How can a small protein grip a surface where oily side chains lie among charges and exposed backbone? This site on an RNase H type-1 domain-containing protein from Acereae poses that problem: covering the nonpolar parts also strips water from polar groups, which then need new partners. All structures and binding effects here are predicted by computation, not measured.

Target sequence: MVRRAFRSTKSSVNGCRRKRVVQANCDIAIDKVNGKIGFGIIIRNCKRELMASCSQQVLANFSLKSAKFTAVCKSIIFSCDCGLILCSFEVDDANIVRWIANGDLRESDNGSVLEDIDSLVAKLGGVSFCHTNRVANRVAKGLANFALKCDDNTFWMEEVSSCVSDTVIG

Starting 80-residue minibinder: MRLEILEKMFLQFARKYGLSEEELKEIEKSFKEMIEAQRKGRKIRPLFKKLVEKMAKQLREKGQIEAAKFLERYEENFPD

Predicted structure:
């Protein structure tokens, strides 16, 4: 856990203390030539079993930082839509985690996205954010890359799926 | 919560594991009931639990034991 003990975070998922706590990973892929951003989100339970995942494409030219915050926002929304609301959100960028944890909205171009994240967190309760390494986030990156190739949002819920080939995940 | 997203995911799952068109219609009906309950501010977990129990039974009858177990684990994570 990279976040200092701020009072706004009431629970930590440093172990699976409740069976309903899930872990979400998100990442982005940018195609600057075609003005596309792919978002990949995967949710696993405390045993690392796949619960749900999605790929989403947006036609936009966000900054890298803004795209990463948008990915976090989309992962919270997706977790809520799946009914998997007791969630630890893992991000492979420690600065993003730090900005969310500190609530630093003052002068950033990303202020409105941070406000959106704060609003979603306040509604849900029991969510937390932590840093993860790039290897642990590999599946989310793969889903983001897949999203660049498909203009429809695609959703999955499965522990074993032939619809999402190992080449997309792996 | 957008229950129509969850419905799409459940129907996709059900089709993959061989539930019949009649069984798919039952899933759609259950989601319609949950959407209505949500609009009225009622808890949807009891309806979701009934759906999962029914689907798990149907899947086991078709020999899809691991798929049934997956749905039961999913339900354990569903909010009250």
């Amino acid at each position: 856990m990279v976040r200092r003990a701020f009072r706004s975070t009431k629970s930590s998922v440093n172990g699976c203390r409740r069976k309903r706590v899930v872990q979400a990973n998100c990442d982005i892929a940018i195609d600057k030539v075609n003005g596309k951003i792919g978002f990949g989100i995967i949710i696993r339970n405390c045993k690392r079993e796949l619960m749900a995942s999605c790929s989403q494409q947006v036609l936009a030219n966000f900054s890298l930082k803004s795209a990463k915050f948008t990915a976090v926002c989309k992962s919270i929304i997706f977790s809520c839509d799946c009914g998997l609301i007791l969630c630890s959100f893992e991000v492979d960028d420690a600065n993003i985690v730090r900005w969310i944890a500190n609530g630093d909205l003052r002068e950033s171009d990303n202020g409105s996205v941070l406000e959106d994240i704060d609003s979603l967190v306040a509604k849900l309760g029991g969510v937390s954010f932590c840093h993860t390494n790039r290897v642990a986030n590999r599946v989310a990156k793969g889903l983001a890359n897949f999203a660049l190739k498909c203009d429809d949002n695609t959703f999955w819920m499965e522990e074993v799926s032939s619809c999402v080939s190992d080449t997309v995940i792996g | 919560m957008r229950l129509e997203i969850l419905e799409k995911m459940f129907l996709q799952f059900a089709r993959k594991y061989g539930l019949s068109e009649e069984e798919l219609k039952e899933i759609e009906k259950s989601f319609k009931e949950m959407i209505e309950a949500q609009r009225k501010g009622r808890k949807i977990r009891p309806l979701f639990k009934k759906l999962v129990e029914k689907m798990a039974k149907q899947l086991r009858e078709k020999g899809q034991i691991e798929a049934a177990k997956f749905l039961e684990r999913y339900e354990e994570n569903f909010p009250d």

The binder meets the target mainly through helices 1 and 4 and its terminal loops. Each variant is compared with the current lead, initially the starting design, and its mutations are dropped unless stated otherwise.

## R73M/E76I

Would R73M/E76I likely compromise the binder's hold?

Prediction: Unlikely; the hold probably stays the same. On helix 4, M73 trades a salt bridge with target E49 for nonpolar contact with target M51, perhaps an even exchange. Position 76 hydrogen-bonds to target R20 through its backbone, which isoleucine also provides.

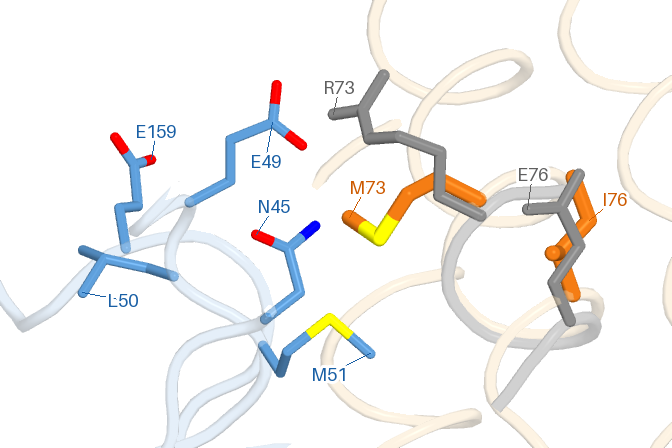
R73M/E76I near target E49 and M51, with old side chains gray, new ones orange and target residues blue. Here and below, any dashes link polar atoms that lie close in one sampled model; the text counts only contacts that most of the models share.

## I5L

Is the I5L variant a stronger or weaker binder than the current lead?

Prediction: Neither, about on par. On helix 1, leucine keeps isoleucine's contact with target F155 and also reaches target F78 and D81. The wider contact brings no evident benefit.

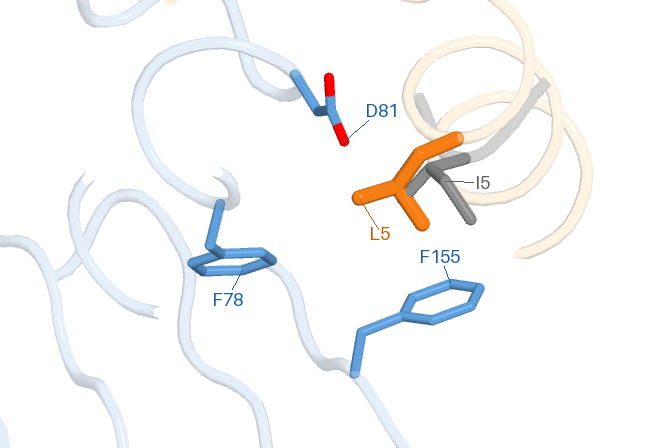
I5L beside target F78, D81 and F155.

## L6Y/L71P

Is L6Y/L71P something I'd regret ordering?

Prediction: Probably; binding gets far worse. Y6 still lies against target C82 and adds a hydrogen bond to its backbone, and P71 gains contact with target M157, but binder M1 loses its contacts. A bulky ring may disturb helix 1, or proline may distort helix 4; the pair cannot tell us which.

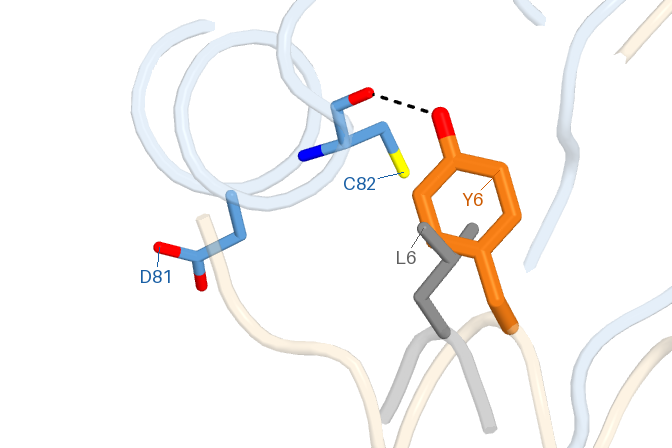
L6Y beside target D81 and C82.

## L6Q

I only have budget for variants that improve binding. Does L6Q qualify?

Prediction: It doesn't; binding falls sharply. Leucine rests against target C82, whereas glutamine also hydrogen-bonds to the backbone of target D81 and C82. Binder M9 loses contact with target F155. The new bonds may not repay the cost of taking an amide out of water.

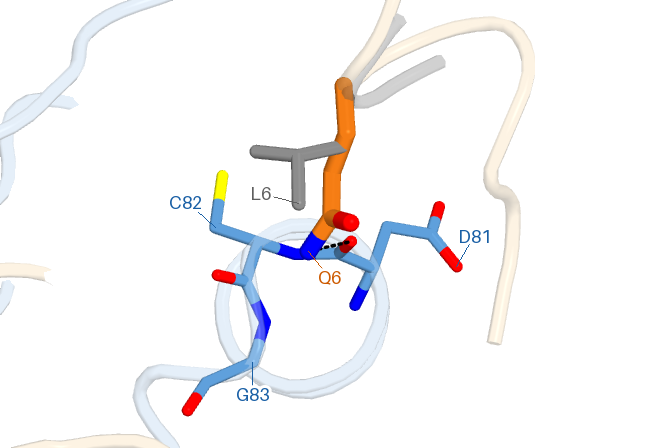
L6Q beside target D81, C82 and G83.

## M9L/Y74F

Does the M9L/Y74F variant gain or lose affinity?

Prediction: It loses affinity. On helix 1, M9 spans target F78, C82, F155 and M157, while the shorter leucine reaches only F155 and M157. On helix 4, F74 keeps the ring's nonpolar contacts but lacks the hydroxyl that bonds to the target's C82 backbone. Either loss could be responsible.

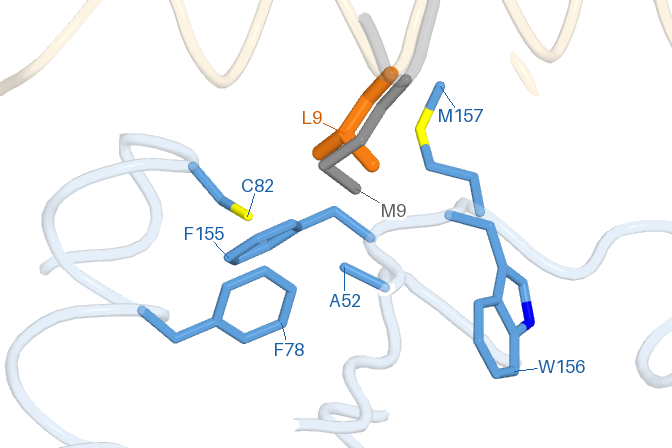
M9L among target F78, C82, F155 and M157.

## Q12I/N77F

What would you expect if Q12I/N77F were applied to the binder?

Prediction: Expect roughly unchanged binding. I12 on helix 1 gives up a hydrogen bond to the backbone of target F155. F77 on helix 4 gives up those to target K19 and R20 but still touches R20, V22 and M51. These bonds seem dispensable, or their loss is offset.

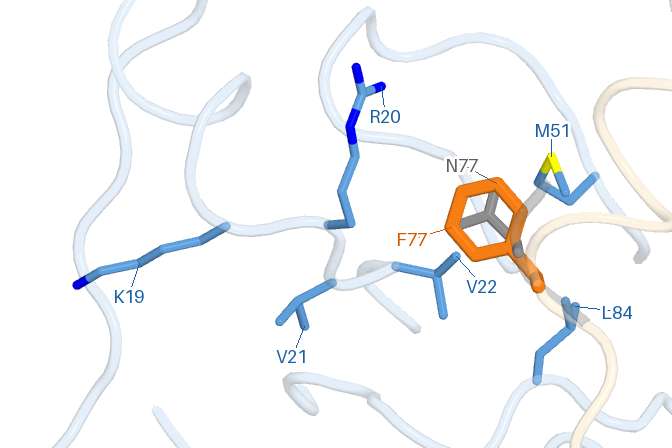
N77F near target K19, R20, V22 and M51.

## F13D/D80T

Would F13D/D80T likely loosen the binder's hold?

Prediction: Yes, severely. In the current lead, F13 on helix 1 covers target M157 and E158, and the terminal D80 pairs with target R20. The variant cannot be placed reliably, so its contacts are unknown. Replacing a ring with a negative charge beside E158 is a plausible cause.

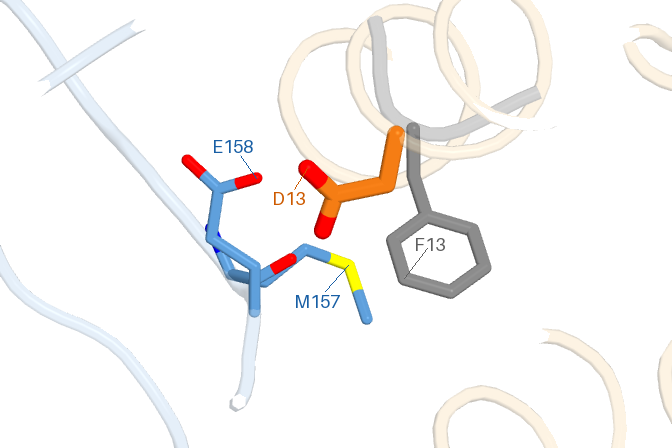
F13D overlaid on the earlier design's pose, beside target M157 and E158.

## L6R/Q12W

Does L6R/Q12W bind more strongly or more weakly than the current lead?

Prediction: More weakly. R6 hydrogen-bonds to the target's D81 backbone but abandons leucine's contact with C82. W12 loses the bond to target F155 and only grazes M157. Since position 12 accepts isoleucine in an earlier pair, suspicion leans toward R6, without proof.

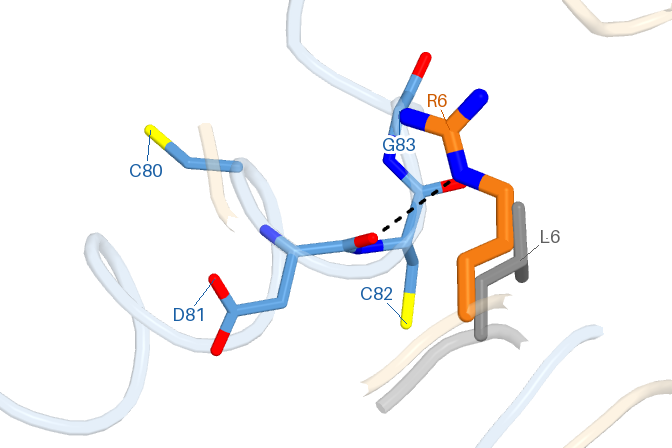
L6R near target C80, D81, C82 and G83.

## R45E/Y74I

Would I regret ordering R45E/Y74I?

Prediction: Probably; binding gets much worse, and no dependable bound arrangement emerges. R45E on helix 3 removes a like charge near target R20, which should help in principle. Y74I, however, removes the tyrosine that lies against target M51, L84 and M157 and bonds to C82, making it the likelier culprit.

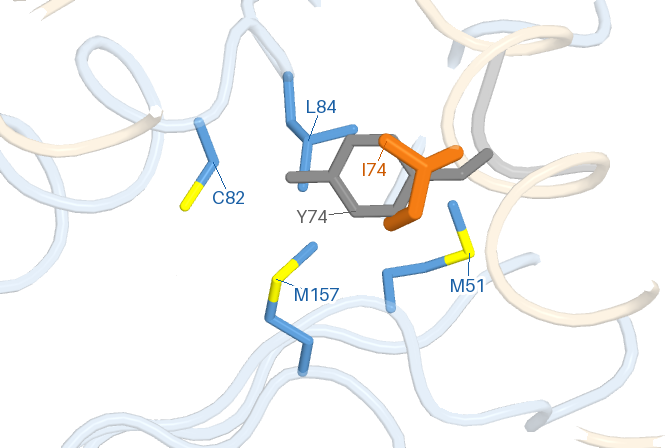
Y74I among target M51, C82, L84 and M157.

## F78W

If I can pay only for improved binding, does F78W qualify?

Prediction: It qualifies; binding goes up. In the binder's C-terminal loop, phenylalanine touches target G83. Tryptophan keeps that contact, reaches target C82 and hydrogen-bonds to its backbone. The indole NH, a donor that phenylalanine lacks, may explain the gain, even though binder N77 lets go of target R20. F78W is carried forward.

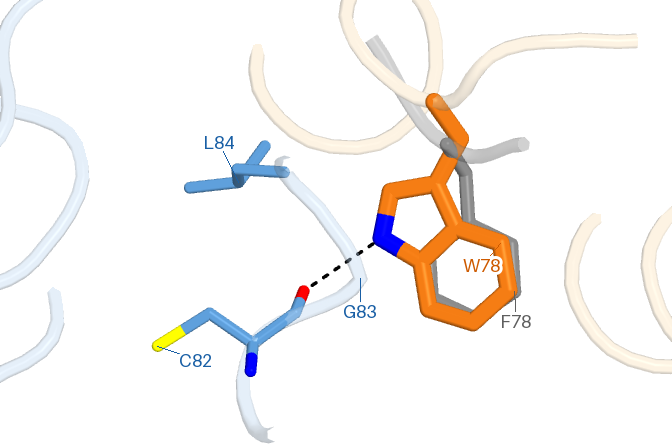
F78W beside target C82, G83 and L84.

## L6M/F13M

Does affinity rise or fall with L6M/F13M?

Prediction: It falls steeply. M6 still meets target C82, but M13 loses the ring's contact with target M157 and merely brushes E158. Binder M9 also slips from target F78 and C82. Helix 1 apparently needs particular shapes as well as nonpolar character.

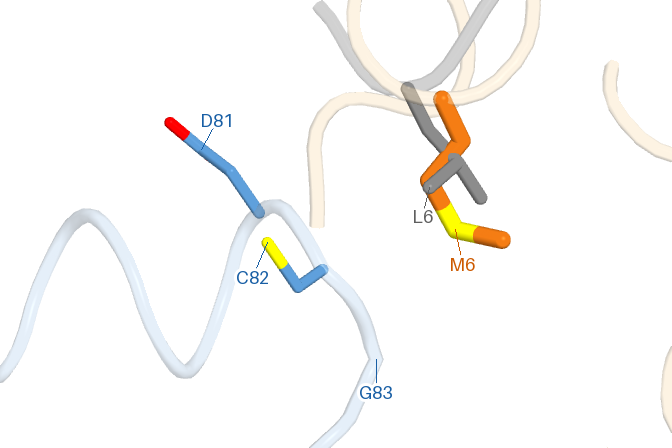
L6M beside target D81, C82 and G83.

## L71V/Y74Q

What should I expect from testing L71V/Y74Q against the target?

Prediction: Expect far weaker binding, with no trustworthy placement of the binder. In the current lead, L71 hardly reaches target M157, while Y74 sits among target M51, L84 and M157. Putting polar glutamine in that oily setting is the more probable cause.

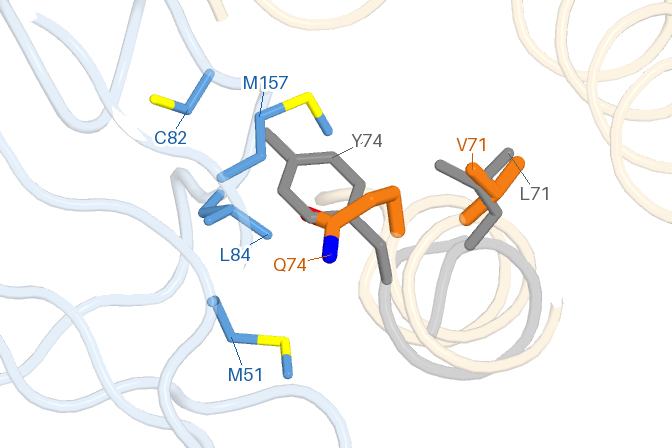
L71V/Y74Q overlaid on the earlier design's pose, near target M51, C82, L84 and M157.

## F13K/D80T

Is F13K/D80T likely to compromise the binder's grip?

Prediction: Yes, it likely weakens. K13 forms a salt bridge with target E158 and a hydrogen bond to the M157 backbone, in place of the ring's packing. T80 loses only a marginal contact with target R20. This suggests that the ring at 13 is worth more than a matching charge.

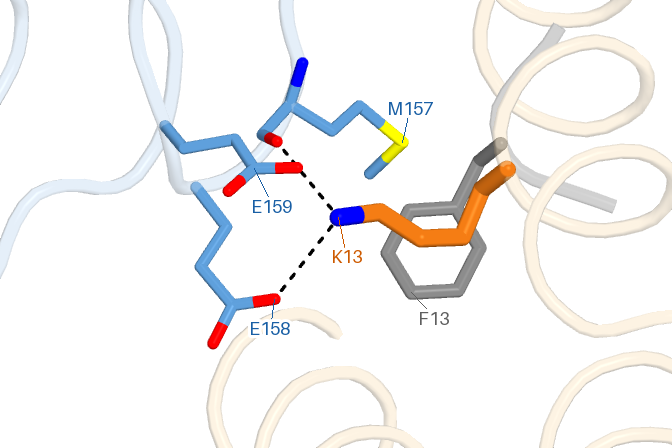
F13K beside target M157, E158 and E159.

## R2Q/Q12F

Is R2Q/Q12F a stronger or weaker binder than the current lead?

Prediction: Much weaker, and its position on the target is uncertain. In the N-terminal loop, neutral glutamine cannot reproduce R2's salt bridge with target D81. Nor can phenylalanine make Q12's hydrogen bond to target F155. That bond seems expendable in Q12I/N77F, so the lost charge or the bulk of F12 may matter more.

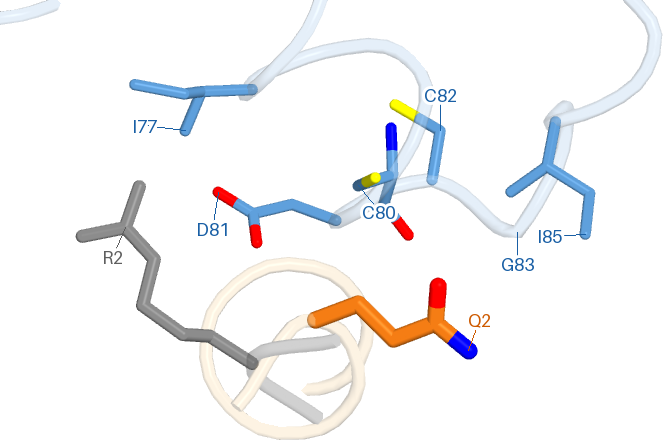
R2Q overlaid on the earlier design's pose, near target C80, D81 and C82.

## E22K/P79Q

Is E22K/P79Q an order I'd regret, binding-wise?

Prediction: No, it improves binding. Position 22 on helix 2 has no lasting target contact before or after. In the C-terminal loop, Q79 keeps proline's contacts with target I85 and L86, reaches R20 and forms a backbone-to-backbone hydrogen bond with G83. Proline has no backbone NH, so gaining one may be the reason, though E22K could contribute. Both mutations are carried forward.

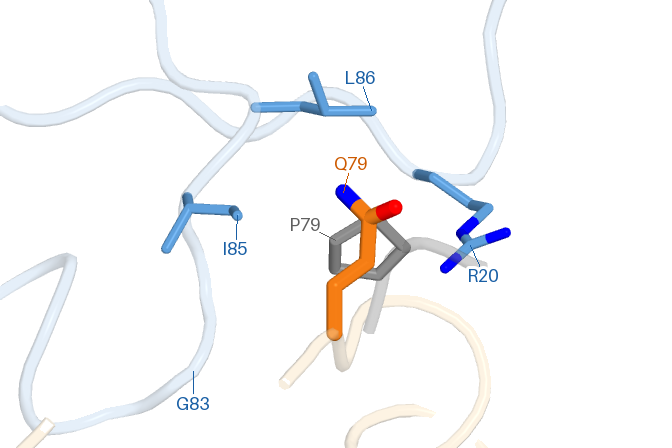
P79Q among target R20, G83, I85 and L86.

## A56V

Does A56V earn a place in a budget reserved for better binding?

Prediction: It doesn't; binding is flat. Neither alanine nor valine at this helix 3 position makes sustained contact with the target, which fits the lack of effect.

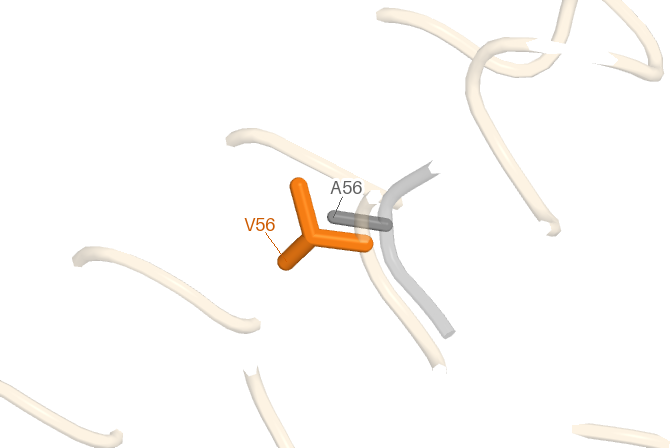
A56V, with no target residue close enough to show.

## What the target wants

The best design carries E22K/F78W/P79Q and is predicted to bind far better than the start, with a confidently modelled interface.

Final sequence: MRLEILEKMFLQFARKYGLSEKELKEIEKSFKEMIEAQRKGRKIRPLFKKLVEKMAKQLREKGQIEAAKFLERYEENWQD

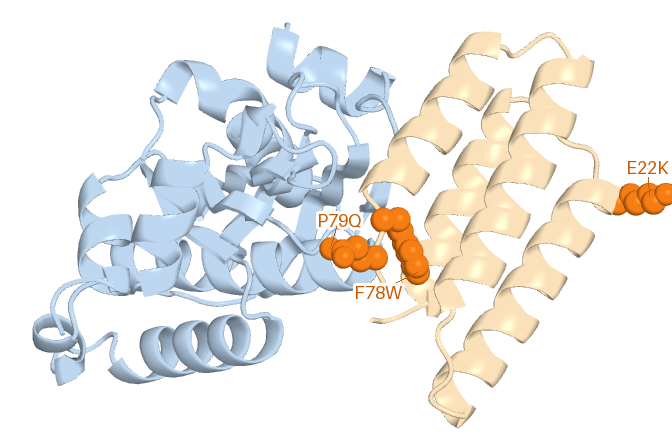
The final complex, with the target pale blue, the binder pale orange and side chains changed from the start as orange spheres.

The predictions favor a well-fitted nonpolar center. Binder L6 rests on target C82, the long M9 spans target F78, C82, F155 and M157, and aromatic F13 covers target M157 and E158. Binder Y74 supplies both a ring for target M51, L84 and M157 and a hydroxyl for the C82 backbone. Of these positions, only 6 is mutated alone, so the others rest on paired mutations.

Around that center, the predictions favor hydrogen bonds to the target's C82 and G83 backbone from binder W78 and Q79, and probably a positive residue at binder position 2 facing target D81. Binder positions 5, 12, 73, 76 and 77 appear to allow some variation.

They argue against polar or charged replacements in the center, even ones that add hydrogen bonds or a salt bridge, against giving up the rings at 13 and 74, and more tentatively against proline within helix 4.